# Substitutions in a minibinder against UPF0102 protein EBU82_01130

The target was UPF0102 protein EBU82_01130, from Bacteroidota.

Target sequence: MLETGKWGEQQAADFLTDKGYTILTRNYRHQKAEIDLIAQSGNWIIAVEVKTRTGKQMEDPFRAITKTKQRLLIKAINEYVRSWPSPVEVRMDAISIVHHQNEVFIQHIEDAFPAF

Starting binder sequence: DLEGFSREERNRIYFYVRFYLRQAKKKLKRGVSAEEIIREAEEWFKHFGFTDEIFEVIMREFKELLELAVAQ

Here is the predicted structure of the unmutated complex.
Amino acid sequence: MLETGKWGEQQAADFLTDKGYTILTRNYRHQKAEIDLIAQSGNWIIAVEVKTRTGKQMEDPFRAITKTKQRLLIKAINEYVRSWPSPVEVRMDAISIVHHQNEVFIQHIEDAFPAF
Amino acid sequence: DLEGFSREERNRIYFYVRFYLRQAKKKLKRGVSAEEIIREAEEWFKHFGFTDEIFEVIMREFKELLELAVAQ
Repeated sequence: MLETGKWGEQQAADFLTDKGYTILTRNYRHQKAEIDLIAQSGNWIIAVEVKTRTGKQMEDPFRAITKTKQRLLIKAINEYVRSWPSPVEVRMDAISIVHHQNEVFIQHIEDAFPAF
Repeated sequence: DLEGFSREERNRIYFYVRFYLRQAKKKLKRGVSAEEIIREAEEWFKHFGFTDEIFEVIMREFKELLELAVAQ
């Protein structure tokens, strides 16, 4: 369980790095929320949630997220960017990873956070 | 307009306005009226523990930018 999640985070970090993102922080915690990865691309700071599955089914990490959890995640990323020298754009992305029969399939959904 | 706020306060205001303006633009594309979007945002923002001053600034800036987006 823990090692699968750690493996998944590393896969997501490598995927984002190959796309030109810079990984700033991993496992950022604020209050009751944890953000798996925080990355930067230009003036964008991107909070990334990673979900890893064995089998064929992809799953959106933000599916059925409660309003309470949404607010906690928003407060957490806001705390992270609060002290930056200038204002930045913030995005919440999802990465879904399926590991099946020696194959790894990765789906990156930009700006995946549910609307208010 | 934001000259009386610290850097951290300005960053906070900017974050909430810009992040949720993107979500509001998605709602506009789906046909939700600006008036309804503003009501939804006002109710949503009540749950973040803003001071009255910060809340008022966020709502003012959000409304102004949303109205500009509608005009385009």

All structures and binding effects here were computed rather than measured, and they may be mistaken.

## 1. Mutant p.Phe15Tyr

With p.Phe15Tyr, predicted affinity fell sharply, and the starting design was kept. Phe15, in the binder's first helix, had nestled against target Ile74, Ile77, Asn78 and Val90. The mutant could not be placed reliably on the target. This mostly nonpolar pocket probably offered the added hydroxyl too little room or no hydrogen-bonding partner.

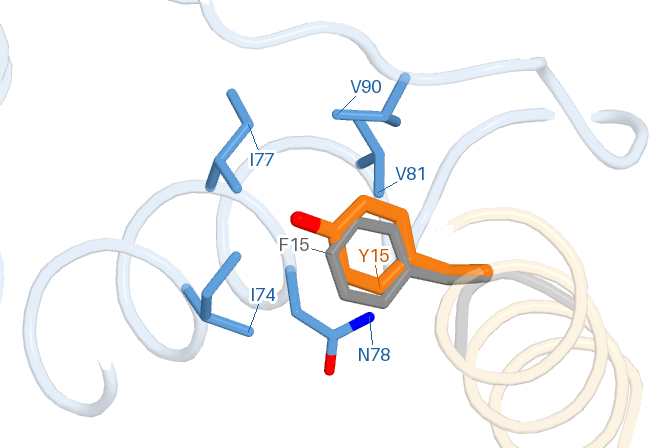
The p.Phe15Tyr mutant laid onto the earlier pose, with the old side chain gray, the new one orange, and target Ile74, Ile77, Asn78, Val81 and Val90 blue. In every panel, a dashed line is a polar contact in that particular model; the text counts only contacts that most of the models share.

## 2. Mutant p.His47Ser

Against the starting design, p.His47Ser was predicted to give a better binder, and it was carried forward. Histidine and serine at this second-helix position both touched target Arg71, while binder Arg22 gained packing against target Asp111. A smaller neighbor may have suited the bulky arginine, but the contacts did not clearly explain the gain.

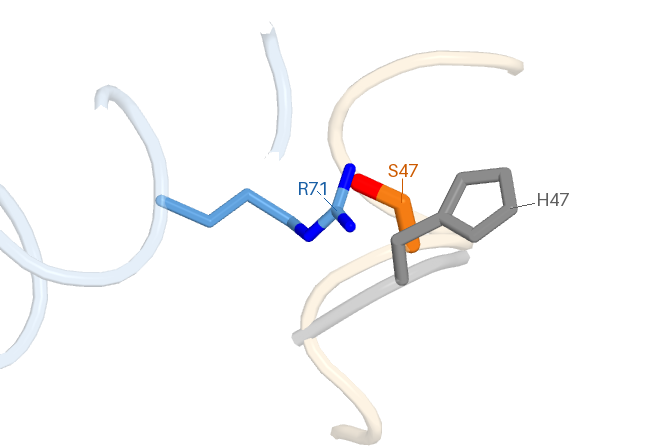
Substitution p.His47Ser beside target Arg71.

## 3. Mutant p.Asn11Ser, p.Arg22Leu

The binder carrying p.Asn11Ser and p.Arg22Leu fell far short of the best design so far in predicted binding and was dropped. No dependable pose emerged. In the first helix, Asn11 had hydrogen-bonded to the backbone of target Arg82 and Trp84. Arg22 had bonded to the backbone of target Val90 and formed a salt bridge with target Asp111. Serine has less reach and leucine's side chain can make neither interaction, so either could have been responsible.

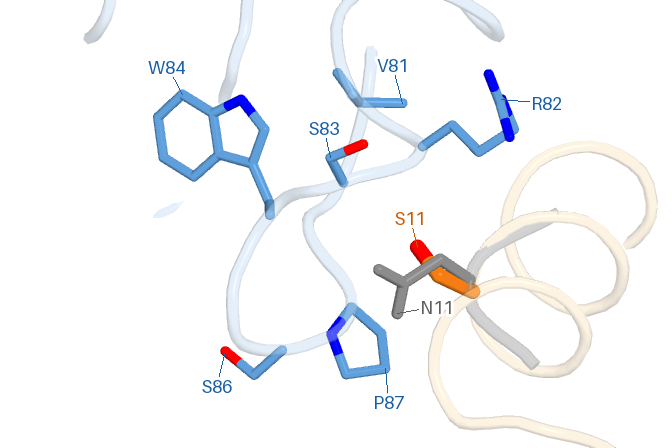
Substitution p.Asn11Ser laid onto the earlier pose, near target Arg82, Ser83 and Trp84.

## 4. Mutant p.Tyr20Ile, p.Phe62Ile

Predicted affinity went steeply down with p.Tyr20Ile and p.Phe62Ile, and neither was kept. Binder Tyr20 in the first helix and Phe62 in the third had both rested against Phe116, the target's terminal residue. The mutant's position on the target was uncertain. Removing both rings may have dismantled the seat for Phe116 or disturbed the binder's core.

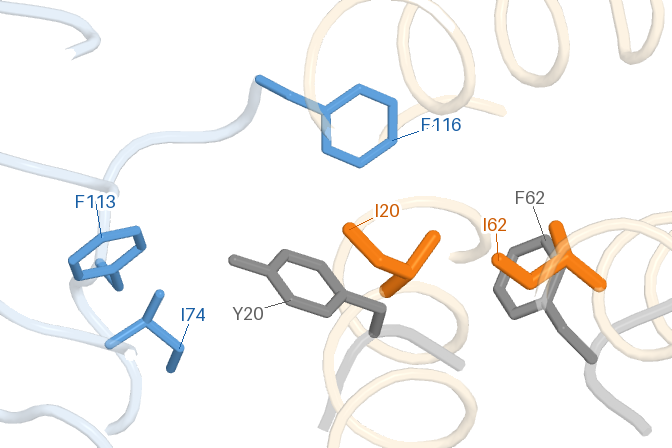
Substitutions p.Tyr20Ile and p.Phe62Ile with target Ile74, Phe113 and Phe116.

## 5. Mutant p.Glu8Lys

Relative to the best design so far, p.Glu8Lys was predicted to leave a much poorer binder and was discarded. Glu8, early in the first helix, had formed a salt bridge with target Arg82 and a hydrogen bond with target Ser83. Lysine still touched Arg82 but lost both bonds, and binder Arg12 now lay near that same positive charge. Attraction had apparently given way to repulsion.

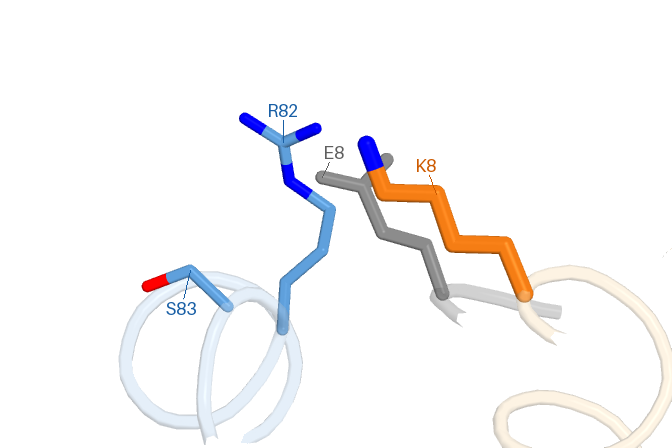
Substitution p.Glu8Lys near target Arg82 and Ser83.

## 6. Mutant p.Phe19Leu, p.Tyr20Phe

The mutant carrying p.Phe19Leu and p.Tyr20Phe far outperformed the best design so far in predicted binding, and both substitutions were carried forward alongside Ser47. Binder Leu19 kept target Ile74 and Met92 but exchanged Val90 and Phe113 for Pro114. Binder Tyr20 had touched only target Phe116, whereas Phe20 also reached Ile74 and Pro114.

Nearby, binder Gln23 gained hydrogen bonds to the backbone of target Asp111 and Phe113, although binder Arg7 lost its backbone bonds at the other end of the interface. A smaller side chain and one fewer hydroxyl may have let the target's terminal loop settle closer. This mutant alone could not divide the credit.

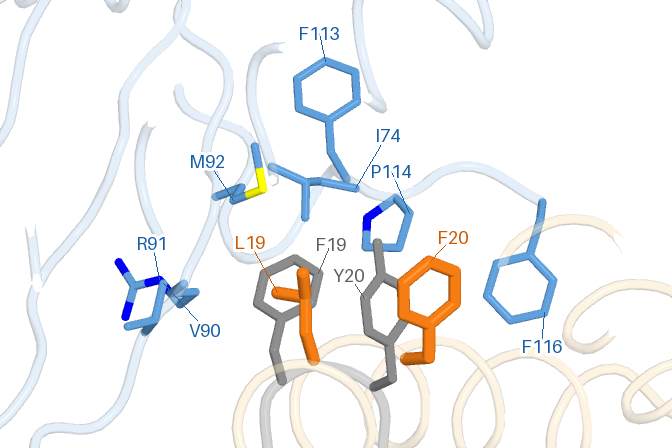
Substitutions p.Phe19Leu and p.Tyr20Phe among target Ile74, Met92, Phe113, Pro114 and Phe116.

## 7. Mutant p.Arg18Lys

Predicted affinity stayed about level with p.Arg18Lys, which was not adopted. Arg18, in the binder's first helix, had only grazed target Glu89, whereas lysine formed a salt bridge with it. Such a pair may add little if water competes for both charges.

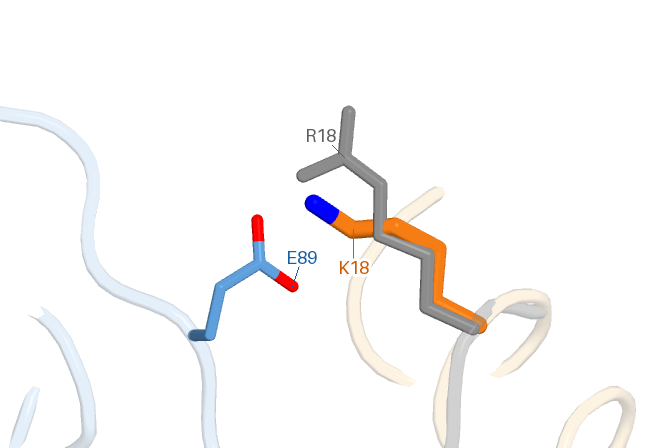
Substitution p.Arg18Lys beside target Glu89.

## 8. Mutant p.Tyr16Phe, p.Lys26Arg

Against the best design so far, p.Tyr16Phe with p.Lys26Arg was predicted to give a poorer binder and was set aside. In the first helix, Phe16 kept target Ile74 and added Asn78, while Arg26 reproduced lysine's salt bridge and backbone hydrogen bond with target Asp111. However, binder Leu19 and Phe20 both lost target Pro114, and Leu19 lost Met92. Either substitution may have shifted the fit of this hydrophobic center.

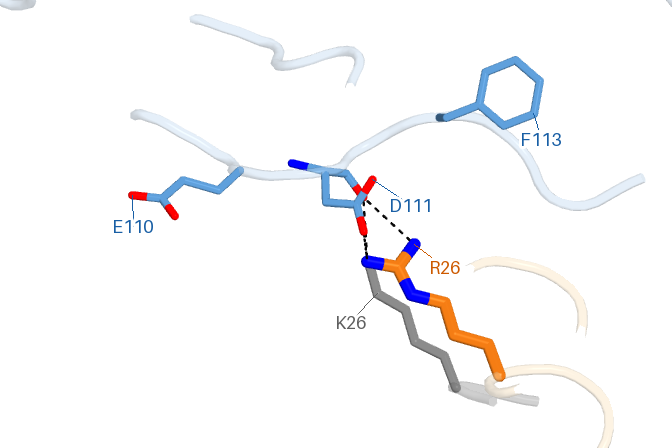
Substitution p.Lys26Arg near target Glu110, Asp111 and Phe113.

## 9. Mutant p.Trp44Met

The binder carrying p.Trp44Met underperformed the best design so far in predicted binding, so tryptophan stayed. From the second helix, binder Trp44 had spanned target Lys67, Gln70, Arg71, Pro114 and Phe116. Methionine lost Lys67 and Pro114, and binder Leu19 and Phe20 also slipped off Pro114. The broad ring probably helped hold the target's helix and terminal loop against the binder together.

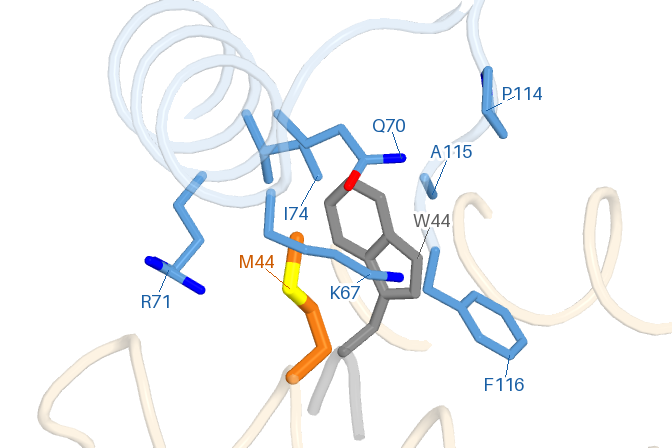
Substitution p.Trp44Met with target Lys67, Gln70, Arg71, Pro114 and Phe116.

## 10. Mutant p.Lys27Glu, p.Phe48Leu

With p.Lys27Glu and p.Phe48Leu, predicted affinity dropped heavily, and the pair was rejected. Binder Lys27 had hydrogen-bonded to the backbone of target Phe116. Glutamate lost that bond and may have been repelled by the chain's terminal carboxylate. In the binder's second helix, Leu48 kept target Arg71 and Lys75, gaining a backbone hydrogen bond to the latter, but missed Ile74, which phenylalanine had covered. Either loss could have mattered.

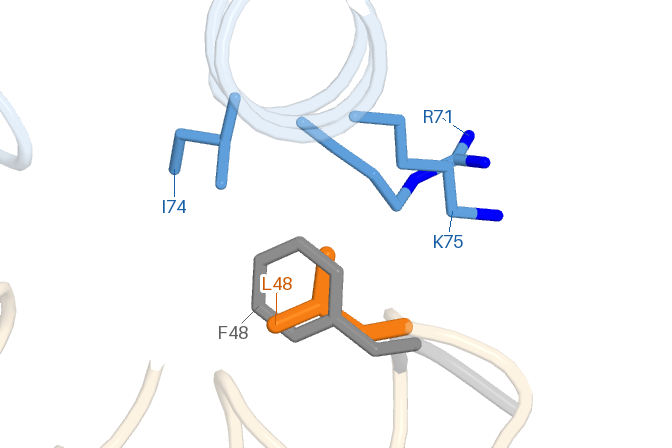
Substitution p.Phe48Leu beside target Arg71, Ile74 and Lys75.

## 11. Mutant p.Gln23Lys, p.Ile38Leu

Compared with the best design so far, p.Gln23Lys with p.Ile38Leu was predicted to bind far more weakly and was not retained. Binder Gln23 had hydrogen-bonded to target Asp111 and to the backbone of both Asp111 and Phe113. Of these, lysine kept only the Asp111 backbone bond, and binder Lys26 lost its own. An amide both donates and accepts hydrogen bonds, which lysine's amine cannot. Binder position 38 had no lasting target contact with either residue, though an indirect effect remained possible.

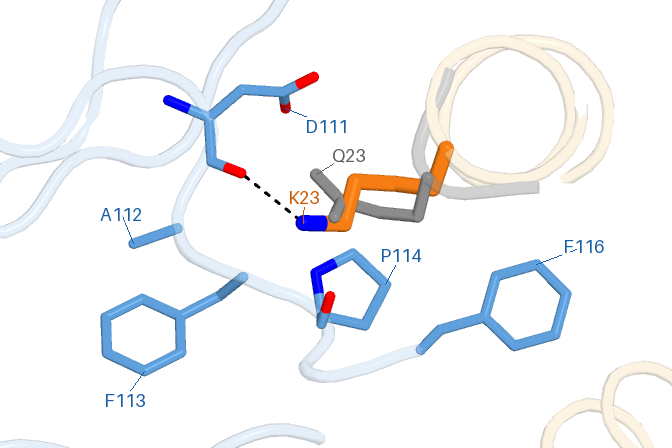
Substitution p.Gln23Lys against the target loop containing Asp111, Phe113, Pro114 and Phe116.

## 12. Mutant p.Phe15Ile, p.Gln23Leu

The mutant carrying p.Phe15Ile and p.Gln23Leu lagged far behind the best design so far in predicted binding and was dropped. Binder Ile15 touched only target Val90, giving up Ile74, Ile77 and Asn78. Binder Leu23 lay against the target's terminal loop without any of glutamine's hydrogen bonds. An underfilled pocket and unsatisfied loop groups were both plausible causes, and new salt bridges to target Glu89 did not compensate.

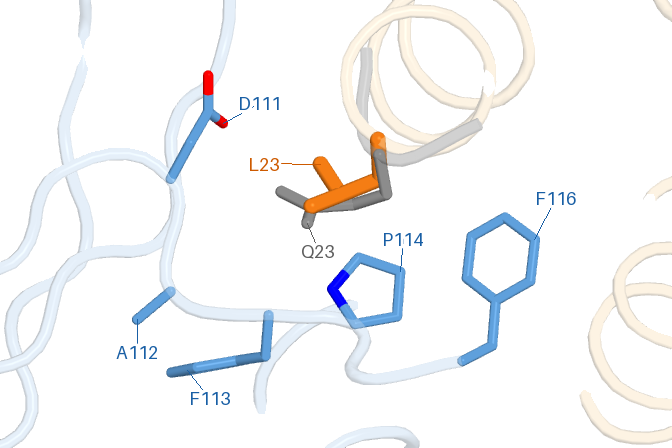
Substitution p.Gln23Leu near target Asp111, Phe113, Pro114 and Phe116.

## 13. Mutant p.Tyr16Phe, p.Leu19Phe

Predicted affinity went down with p.Tyr16Phe and p.Leu19Phe, so neither was adopted. Binder Phe16 again added target Asn78, and Phe19 regained target Val90 and Phe113 at the expense of Pro114. Binder Phe20 lost Pro114 too, and Gln23 lost its bonds to the loop's backbone. The larger ring at position 19 may have displaced the loop, but p.Tyr16Phe had also accompanied the decline in mutant 8 and could not be ruled out.

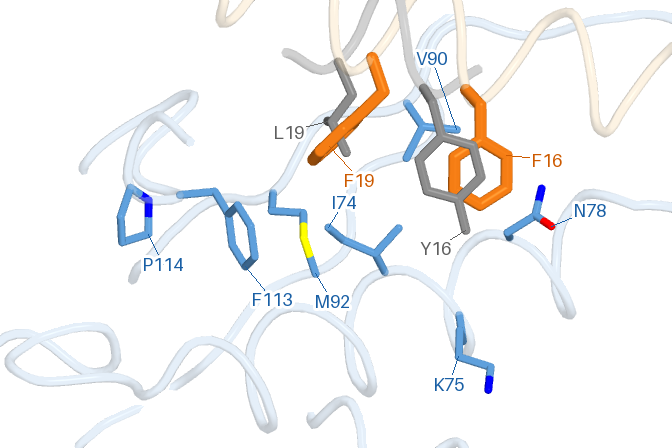
Substitutions p.Leu19Phe and p.Tyr16Phe with target Ile74, Asn78, Val90, Met92, Phe113 and Pro114.

## 14. Mutant p.Glu40Val

Against the best design so far, p.Glu40Val was predicted to leave binding essentially unchanged, and glutamate was retained. Both residues touched target Phe116 from the second helix, although binder Trp44 lost target Arg71 in the mutant. Position 40 seemed to contribute through its carbon atoms, with little need for charge.

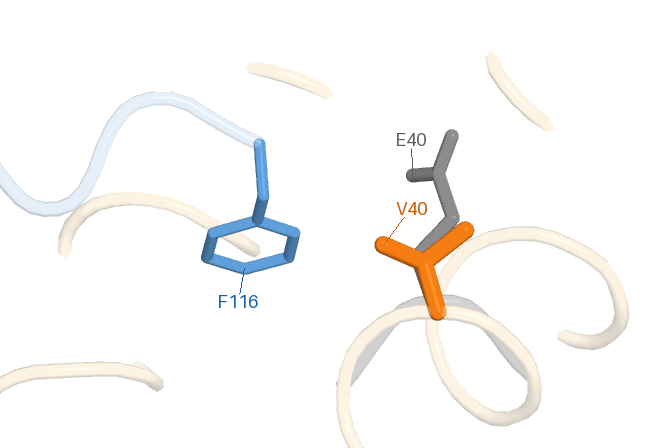
Substitution p.Glu40Val beside target Phe116.

## 15. Mutant p.Arg18Asn

The binder carrying p.Arg18Asn roughly matched the best design so far in predicted binding and did not replace it. Arginine's glancing contact with target Glu89 disappeared, and asparagine found no regular partner. Together with mutant 7, this suggested that binder position 18 contributed little, with or without a salt bridge.

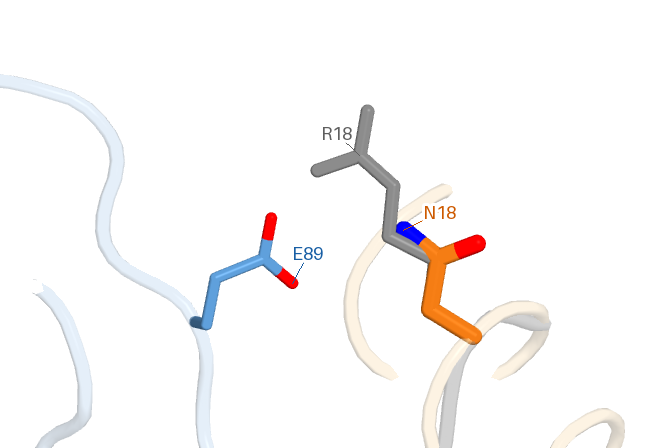
Substitution p.Arg18Asn near target Glu89.

## 16. Mutant p.Glu8Gln, p.Arg22Tyr

With p.Glu8Gln and p.Arg22Tyr, predicted affinity fell a long way, and both were discarded. Neutral Gln8 on the binder lost the salt bridge to target Arg82. Binder Tyr22 still leaned on the target's Trp44 but lost the Asp111 salt bridge and the Val90 backbone bond. Two charge pairs vanished together, so their separate costs were unknown.

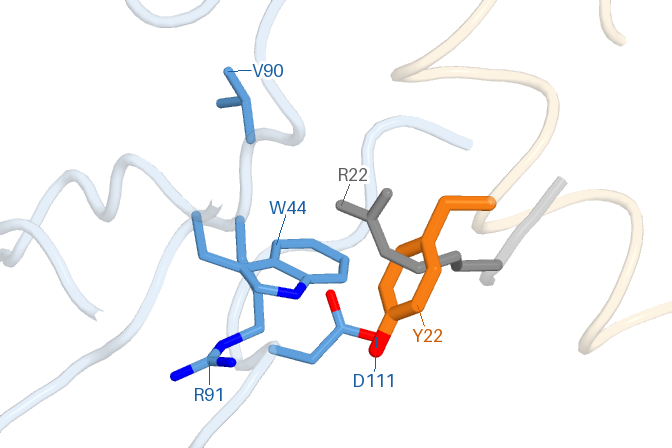
Substitution p.Arg22Tyr with target Trp44, Val90, Arg91 and Asp111.

## 17. Mutant p.Gln23Phe, p.Asp52Pro

Relative to the best design so far, p.Gln23Phe with p.Asp52Pro was predicted to make a much poorer binder and was rejected. Binder Phe23 spread over target Asp111, Ala112, Phe113, Pro114 and Phe116 but made no hydrogen bonds. Wider packing apparently could not replace them. Binder position 52 stayed clear of the target, although proline might have altered the third helix.

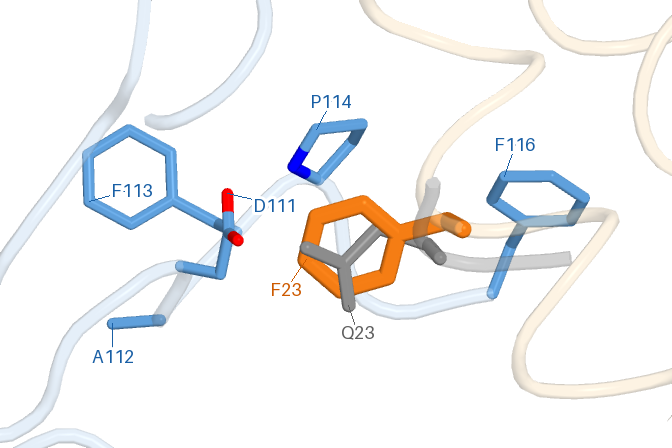
Substitution p.Gln23Phe against target Asp111, Ala112, Phe113, Pro114 and Phe116.

## 18. Mutant p.Phe20Tyr

The mutant carrying p.Phe20Tyr far underperformed the best design so far in predicted binding, so phenylalanine stayed. Binder Phe20 had fitted among target Ile74, Pro114 and Phe116, and restoring the hydroxyl left no trustworthy pose. That snug, nonpolar site probably could not accommodate it. The starting design had tolerated Tyr20 beside Phe19, so the penalty seemed to depend on the neighboring residue.

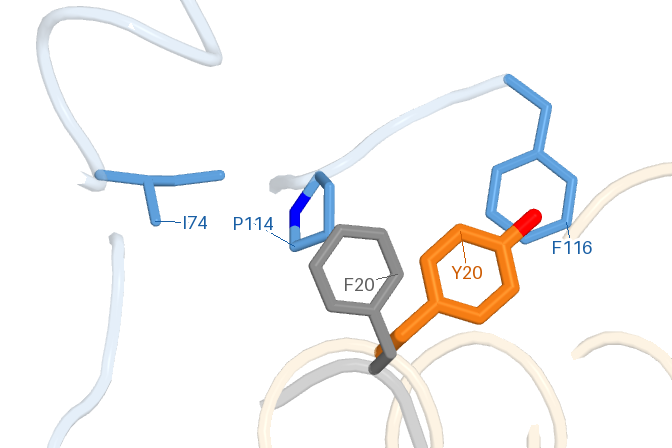
Substitution p.Phe20Tyr among target Ile74, Pro114 and Phe116.

## 19. Mutant p.Gln23Tyr

Predicted affinity went sharply down with p.Gln23Tyr, which was not kept. Binder Tyr23 touched target Pro114, Ala115 and Phe116 but made none of glutamine's hydrogen bonds. Binder Arg22 also lost its bond to the backbone of target Val90, and binder Lys26 its salt bridge with target Asp111. Made alone, this substitution tied the loss to position 23 and supported the inference that its amide organized the surrounding polar contacts.

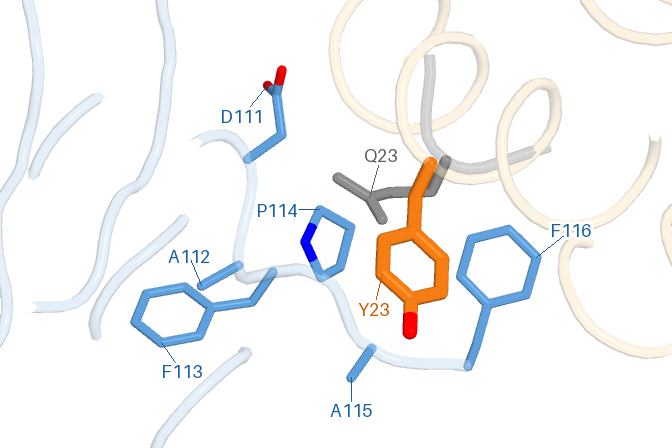
Substitution p.Gln23Tyr against the target loop from Asp111 to Phe116.

## The best design and what this target wanted

The best design overall was mutant 6, carrying p.Phe19Leu, p.Tyr20Phe and p.His47Ser. It was predicted to bind far better than the starting design, with a confidently modelled interface.

Final binder sequence: DLEGFSREERNRIYFYVRLFLRQAKKKLKRGVSAEEIIREAEEWFKSFGFTDEIFEVIMREFKELLELAVAQ

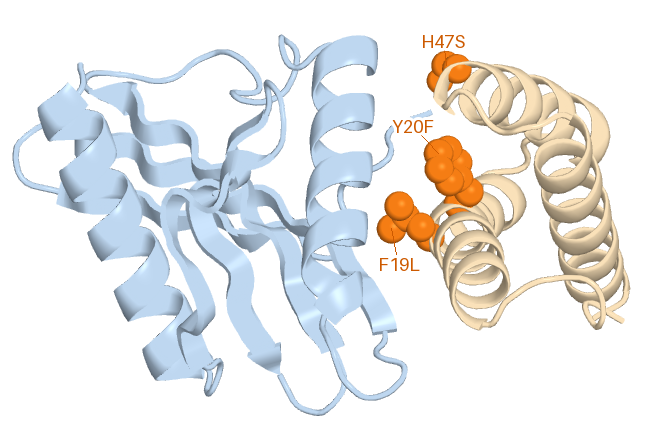
The whole final complex, with the target pale blue, the binder pale orange and the side chains that differ from the start as orange spheres.

The predictions favored a closely fitted hydrophobic center. Binder Phe15 filled the pocket at target Ile74, Ile77 and Val90, while binder Leu19 and Phe20 joined target Ile74 to Pro114. From the second helix, the broad ring of Trp44 spanned the target's helix and terminal loop, with Phe48 beside it and serine preferred to histidine at 47.

Around that center, the predictions favored specific polar partners: an acid at binder position 8 for target Arg82, and the glutamine amide at 23 for target Asp111 and Phe113. Binder Arg22 and Lys26 paired with target Asp111, and binder Lys27 met target Phe116, although these three were changed only in double mutants. Binder positions 18 and 40 tolerated the replacements tried.

The predictions argued against a hydroxyl on the ring at 15, or at 20 beside Leu19, a positive charge at 8, a slimmer side chain at 44, and trading the hydrogen bonds of Gln23 for bulk.